# Substitutions in a minibinder against CueR

CueR is a bacterial helix-turn-helix transcriptional regulator. The site considered here consists of helical surfaces and a neighbouring loop.

Target sequence: MNISKVAKASGLTAKTIRYYESIGLITPPVRSANGYRSYGDAAVRELRFVKRARETGFNLEECQELLALYRDEHRTSAQVKKLAQEKIVDLRERISGLQAMLASLEKLTCCCHGDERPECPILEEFEKG

Starting 72-residue minibinder: FRRFVAERRARNPREWRDLPPHVRDELNFQFGVLSNELLEAETPAERRRTLREIAAFDAMADRIVEAARRAA

Here is the predicted structure of the unmutated complex.
């Protein structure tokens, strides 16, 4: 399977796949006699794994840890759980920040008449910084 | 070429240090993808296209950094 087909199968761009190879995140593909990259089913599974982990919010260093555990036949569920728990804390912090921003807008919108008058608490709050 | 890539790497770590971690991680990812594509470009057309993408990325990254400074 060439890189173009792997990109479609994994949902990643060829640029991203080449980058992941260049930084050692994925196992280097076998090279054909012509020097082209040749990928097997295991490579597609790993690329899909990384894509989903990135979508969940894991950075590349965390993805590398997750892939190492994915490949390790002697991994423990405790090792994976620890990484997931750390990400849950990070995600909760991001959600809390978004909720605070939402509450601020709701409060400002409640005080704004939403009519033809030029006075607007929302704009005044942004002007103050 | 190699000087251009080295200069981008040196610039980006300093300017992005104070960004939220998830924003910095995404900027570093996109910077890495584009830098690798520039190194692997084989034709003048590929190089020109990649340089246009880098310019667009740099402009977007600069706006993000400026917005973060105004919020601080």
């Amino acid at each position: 399977m060439n890189i173009s087909k792997v990109a479609k199968a994994s949902g990643l761009t060829a640029k991203t796949i080449r980058y992941y190879e260049s930084i050692g995140l994925i196992t280097p593909p076998v090279r054909s006699a012509n020097g082209y990259r040749s990928y097997g089913d295991a490579a597609v599974r790993e690329l899909r794994f990384v894509k989903r982990a990135r979508e969940t919010g894991f950075n590349l260093e965390e993805c590398q840890e997750l892939l190492a555990l994915y490949r390790d036949e002697h991994r423990t569920s405790a090792q994976v759980k620890k990484l997931a728990q750390e990400k849950i804390v990070d995600l909760r912090e991001r959600i809390s920040g978004l909720q605070a921003m939402l509450a601020s807008l709701e409060k400002l919108t409640c005080c704004c008449h939403g009519d033809e008058r030029p006075e607007c608490p929302i704009l005044e709050e942004f002007e103050k910084g | 070429f190699r000087r251009f890539v080295a200069e981008r790497r040196a610039r980006n770590p300093r300017e992005w240090r104070d960004l939220p971690p998830h924003v910095r991680d995404e900027l570093n990812f996109q910077f890495g993808v584009l830098s690798n594509e520039l190194l692997e470009a084989e034709t003048p057309a590929e190089r020109r296209r990649t340089l246009r993408e880098i310019a667009a990325f740099d402009a977007m990254a600069d706006r993000i950094v400026e917005a973060a400074r105004r919020a601080a």

On the target, the site comprises K15, T16, R18, Y19, Y20, S22, R54, L60 and R94 in helices, and N59 in the loop. All structures and outcomes below are model predictions, untested by experiment. Each mutant was compared with the parent sequence, meaning the best design up to that point.

## E37K/E40A

The helix 2 mutant E37K/E40A ranked far lower and was discarded. Both glutamates had formed salt bridges with target R18, and E37 also lay against target K15. The mutant could not be placed reliably, probably because it removed two negative charges and brought a positive one to a basic patch.

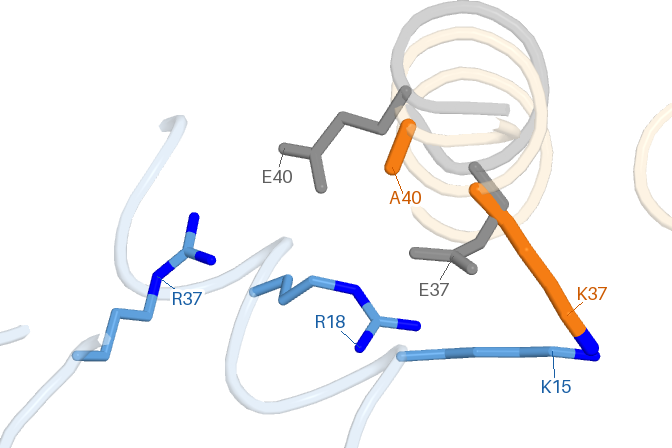
E37K/E40A laid onto the parent's pose, with old side chains gray, new ones orange, and target K15, R18 and R37 blue. These views use one predicted model apiece and draw its polar contacts as dashes; the text follows the consensus of the predictions, so the two can differ.

## P20E/D25N/A45G/R49K

P20E/D25N/A45G/R49K was inferior by the score. Loop position 20 and helix 3 positions 45 and 49 had made no lasting target contact, whereas D25 in helix 2 had hydrogen-bonded to target N59. That makes D25N the likeliest cause, although the mutant's placement was uncertain.

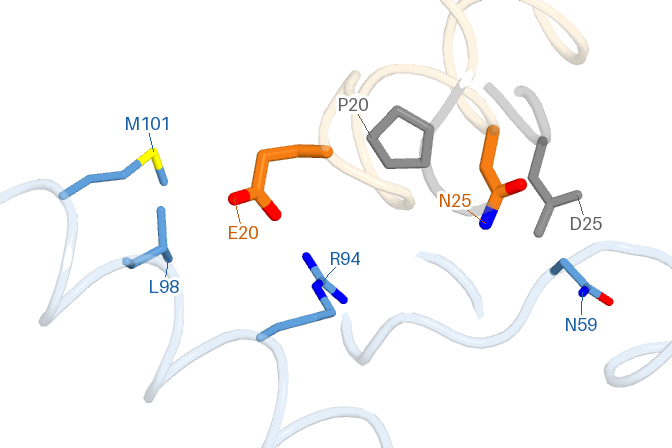
D25N and P20E with target N59, R94, L98 and M101.

## E26K/E37Q

With E26K/E37Q in helix 2, the design ranked far lower. E26 had paired with target R54, and E37 with target R18. No dependable complex emerged, plausibly because reversing one charge and neutralizing the other undermined both salt bridges.

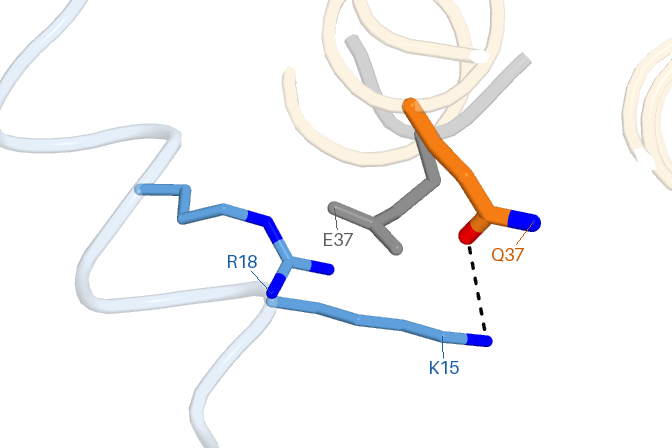
E37Q with target K15 and R18.

## D25E/E53R

D25E/E53R ranked lower than the parent sequence. It lengthened the helix 2 side chain that met target N59 and reversed the helix 3 charge paired with target K15. Either change could explain why the binder lacked a clear placement.

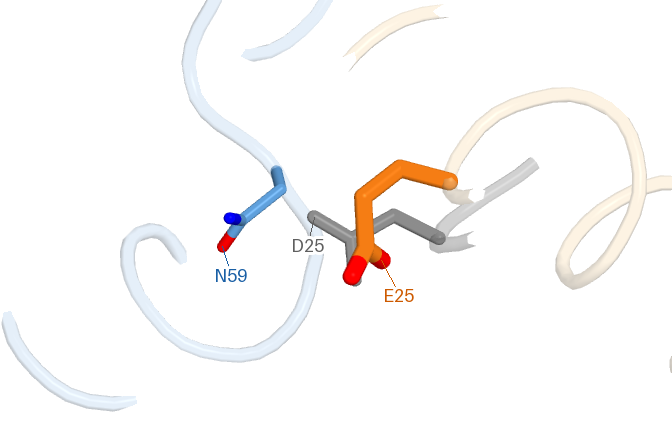
D25E with target N59.

## F1N/R49E

F1N/R49E ranked higher and became the parent sequence. Neither the N-terminal residue nor position 49 in helix 3 touched the target consistently, before or after. A more negative binder may suit this basic site, but the contacts do not explain the gain.

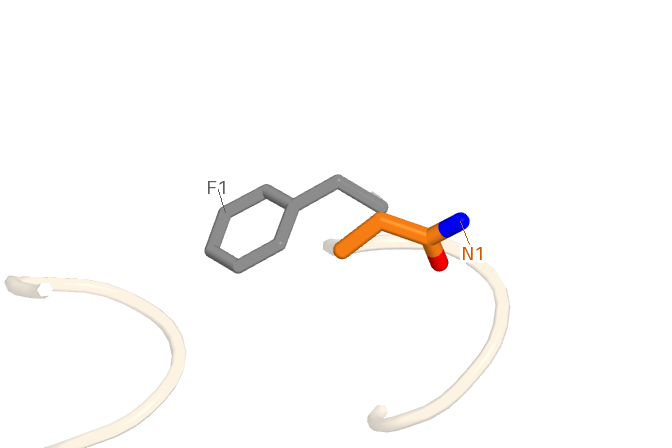
F1N, with no target residue near enough to draw.

## E37D/A72P

By the score, E37D/A72P was inferior. In helix 2, the shorter aspartate kept the salt bridge to target R18 and added one to target K15, while the C-terminal proline stayed out of the interface. The contacts leave the decline unexplained, and show that an extra salt bridge need not mean a better design.

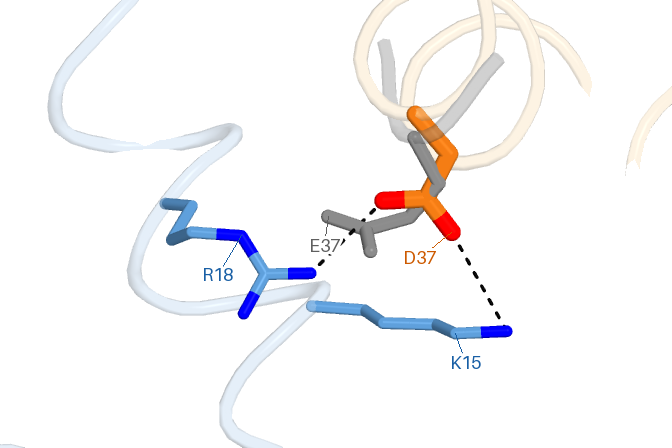
E37D with target K15 and R18.

## N28D/M60K

N28D/M60K proved superior by the score and was carried forward. Position 28 in helix 2 only grazed target Y19, as either asparagine or aspartate, and binder position 60 in helix 3 had no regular target partner. No new contact accounts for the improvement.

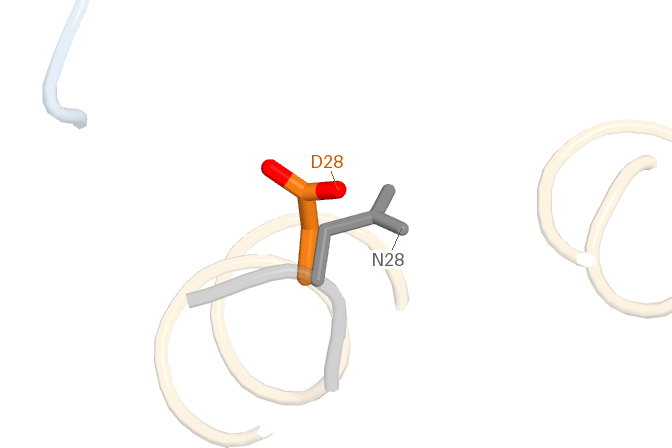
N28D, with no target residue within drawing range.

## A6R/D18P/P20K/E40L

The mutant A6R/D18P/P20K/E40L ranked higher, and all four substitutions were kept. Position 6 in helix 1 and loop positions 18 and 20 remained outside the interface. In helix 2, E40 had formed salt bridges with target R18 and R37, whereas leucine rested against R18. Arginine's long side chain offers surface for nonpolar contact, which may have helped, but the effect of E40L was not isolated.

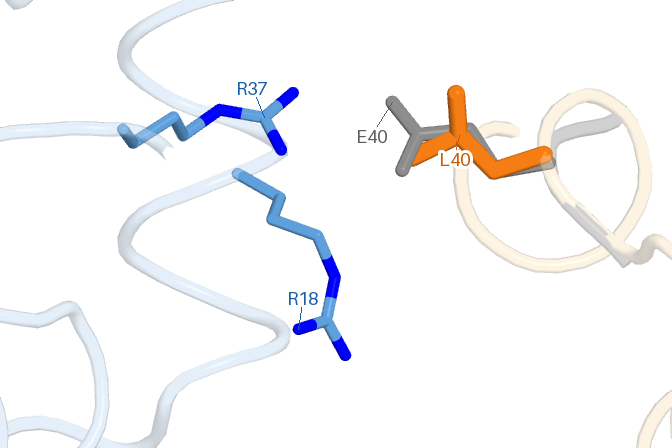
E40L with target R18 and R37.

## F29A/E37R

F29A/E37R, both in helix 2, ranked far lower. F29 had nestled among target T16, Y19, Y20, R54 and L60, a space alanine is too small to fill. Arginine at 37 would also face the like charges of target K15 and R18. Both probably contributed to the loss of a well-defined complex.

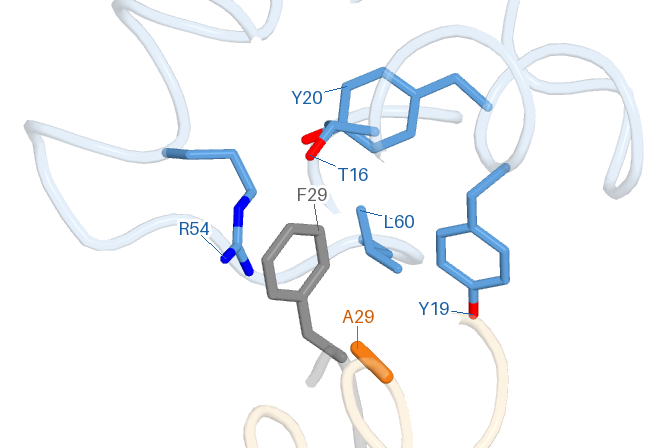
F29A laid onto the parent's pose, with target T16, Y19, Y20, R54 and L60.

## P13K/R24A

P13K/R24A ranked about level with the parent sequence and was not adopted. Consistent with this, neither position 13 in helix 1 nor position 24 in helix 2 engaged the target steadily in either design.

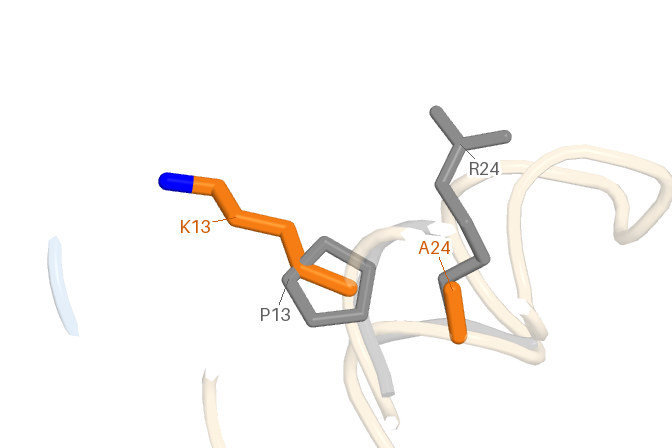
P13K/R24A, with no target residue close enough to show.

## V33M/N36T

The helix 2 pair V33M/N36T was far inferior by the score. Methionine retained valine's contacts with target K15 and Y19 and also reached T16. In the parent sequence, N36 lay against target Y19 and hydrogen-bonded to S22 and the R18 backbone; threonine lost that backbone bond. Elsewhere, binder E26 lost its salt bridge to target R54, and F29 its contact with target T16, suggesting a disturbed fit along the helix.

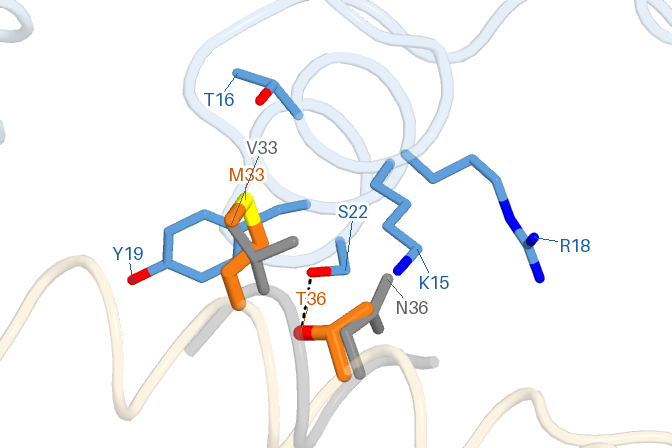
V33M/N36T with target K15, T16, R18, Y19 and S22.

## D28P/E53L

D28P/E53L ranked far below the parent sequence. D28 had only brushed target Y19, but proline there could distort helix 2, which carries most of the interface. Leucine in helix 3 cannot replace the salt bridge from E53 to target K15. The mutant's position on the target was unresolved.

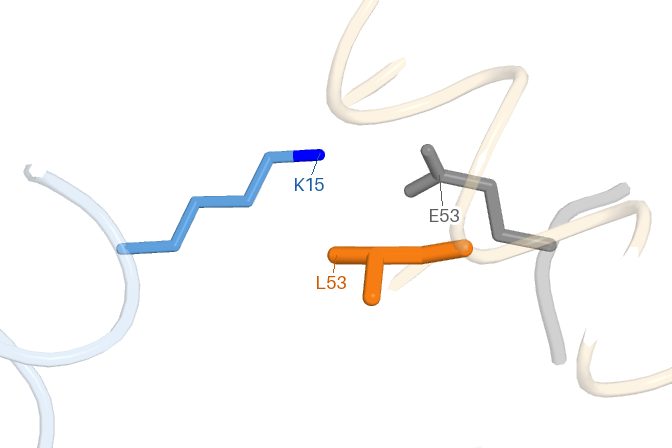
E53L laid onto the parent's pose, with target K15.

## H22E/N36G

Introducing H22E/N36G into helix 2 gave a far lower rank. H22 had leaned on target R94, while N36 had engaged target R18, Y19 and S22. Glycine offers no side-chain hydrogen bonds and tends to destabilize helices, which may explain why no reliable arrangement was found.

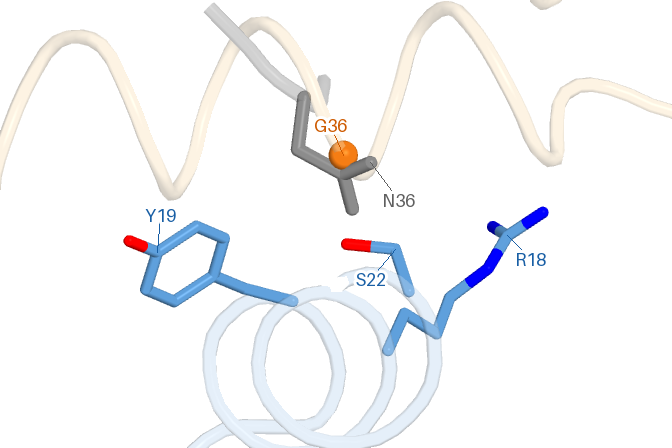
N36G with target R18, Y19 and S22.

## N36Q/L40F

N36Q/L40F, in helix 2, was far inferior by the score. The longer glutamine still touched target Y19 and hydrogen-bonded to S22, but missed the R18 backbone. Phenylalanine failed to keep leucine's contact with that same arginine, so the decline may reflect a poorer fit around target R18.

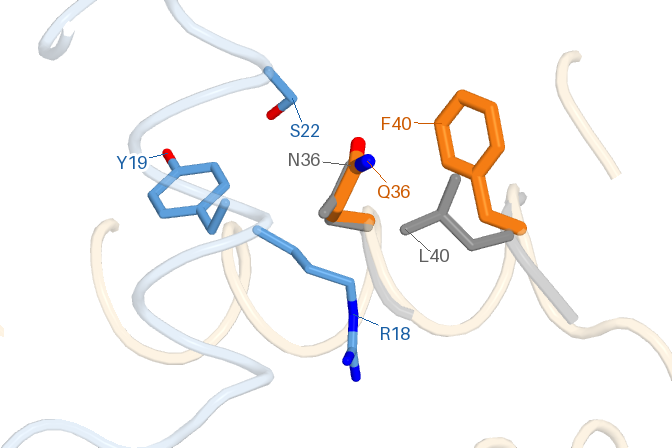
N36Q/L40F with target R18, Y19 and S22.

## H22Q/F29Y

The helix 2 mutant H22Q/F29Y ranked lower. Glutamine added a hydrogen bond to target R94, and tyrosine added one to target Y20. However, position 29 no longer touched target T16, and binder D25 lost contact with target N59. Accommodating the new polar groups may have cost more than their bonds returned.

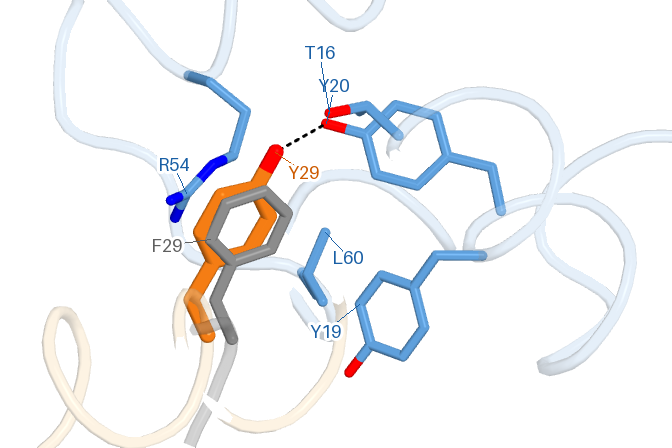
F29Y with target T16, Y19, Y20, R54 and L60.

## D25N/E37R

With D25N/E37R in helix 2, the design ranked far lower. D25 had bonded to target N59 and E37 to target R18, and the mutant had no trustworthy placement. Like the earlier mutants with a positive residue at 37, it points to repulsion from target K15 and R18, though each carried another substitution.

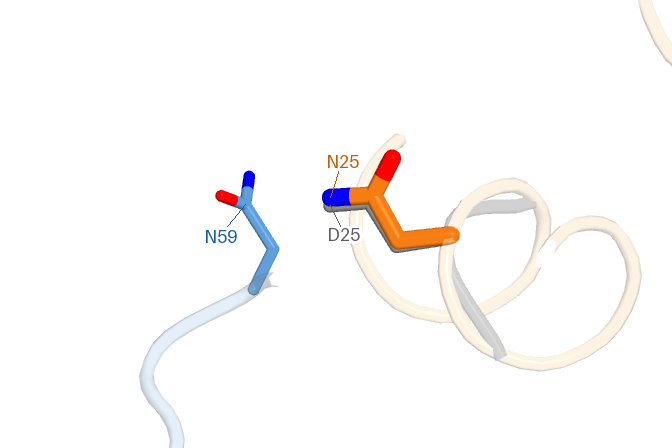
D25N laid onto the parent's pose, with target N59.

## R6A/E15L

R6A/E15L left the rank essentially unchanged, so the parent sequence stayed. Neither of these binder helix 1 positions made persistent target contact, before or after. Because alanine was restored at 6, the result hints that A6R had contributed little to the earlier gain.

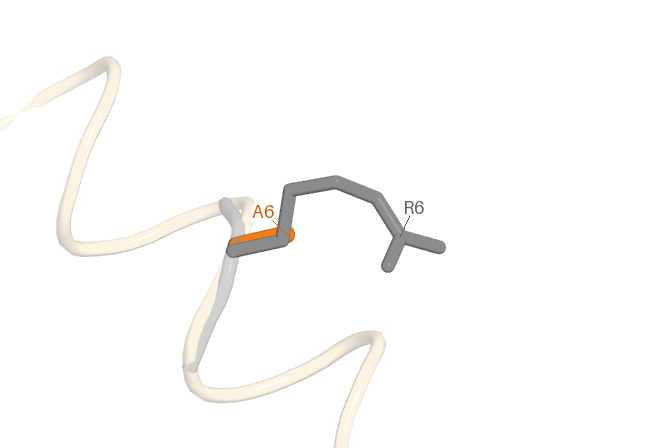
R6A, with no target residue near enough to appear.

## H22W/F29M

By the score, the helix 2 pair H22W/F29M was inferior. Tryptophan touched target E93 as well as R94. Methionine kept phenylalanine's contacts with target Y19, Y20 and L60 but lost T16 and R54, and binder D25 lost its hydrogen bond to target N59. A flexible chain may fill this pocket less well than a flat ring.

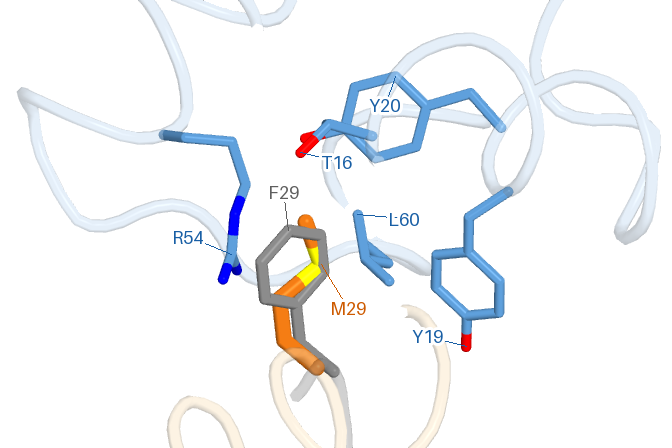
F29M with target T16, Y19, Y20, R54 and L60.

## N36H/A45E

N36H/A45E ranked far lower. In helix 2, histidine sat against target R18, Y19 and S22 without asparagine's hydrogen bonds, and the binder shifted on the target. Position 45 in helix 3 stayed outside the interface, making the bulkier ring at 36 the more likely cause.

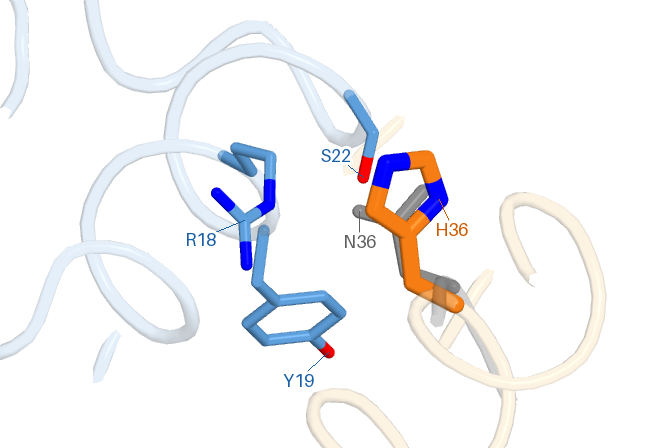
N36H with target R18, Y19 and S22.

## The resulting design

The best design carried F1N/A6R/D18P/P20K/N28D/E40L/R49E/M60K. It ranked far higher than the start, and its interface was predicted with confidence.

Final sequence: NRRFVRERRARNPREWRPLKPHVRDELDFQFGVLSNELLLAETPAERRETLREIAAFDAKADRIVEAARRAA

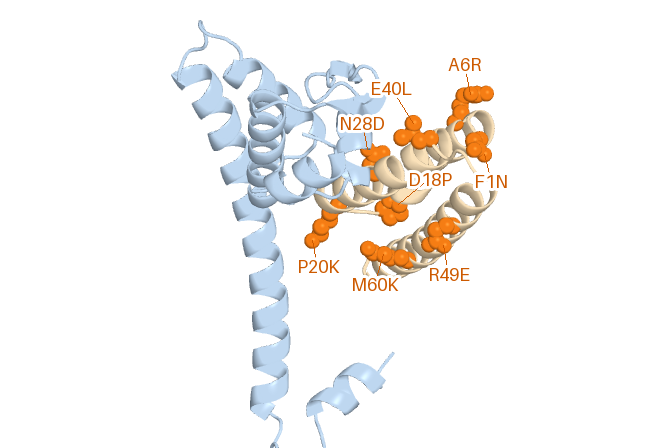
The final complex, with the target pale blue, the binder pale orange, and side chains that differ from the start as orange spheres.

## What CueR wants from a binder

The predictions favor a helix with a nonpolar centre flanked by polar and acidic side chains. Phenylalanine at binder position 29 fits among target T16, Y19, Y20, R54 and L60, with a compact valine nearby at 33. Asparagine at 36 appears to have the right reach for target S22 and the R18 backbone. Glutamates at 26, 37 and 53 pair with target R54, R18 and K15, respectively. Aspartate at 25 meets target N59, histidine at 22 meets target R94, and leucine at 40 can lie against target R18.

The predictions disfavor positive charges in place of those glutamates, replacements for F29 or N36, and proline or glycine within helix 2. These preferences are inferences, since substitutions always came in groups. The mutants that ranked higher preserved the central contacts and changed only the edge of the interface or positions beyond it.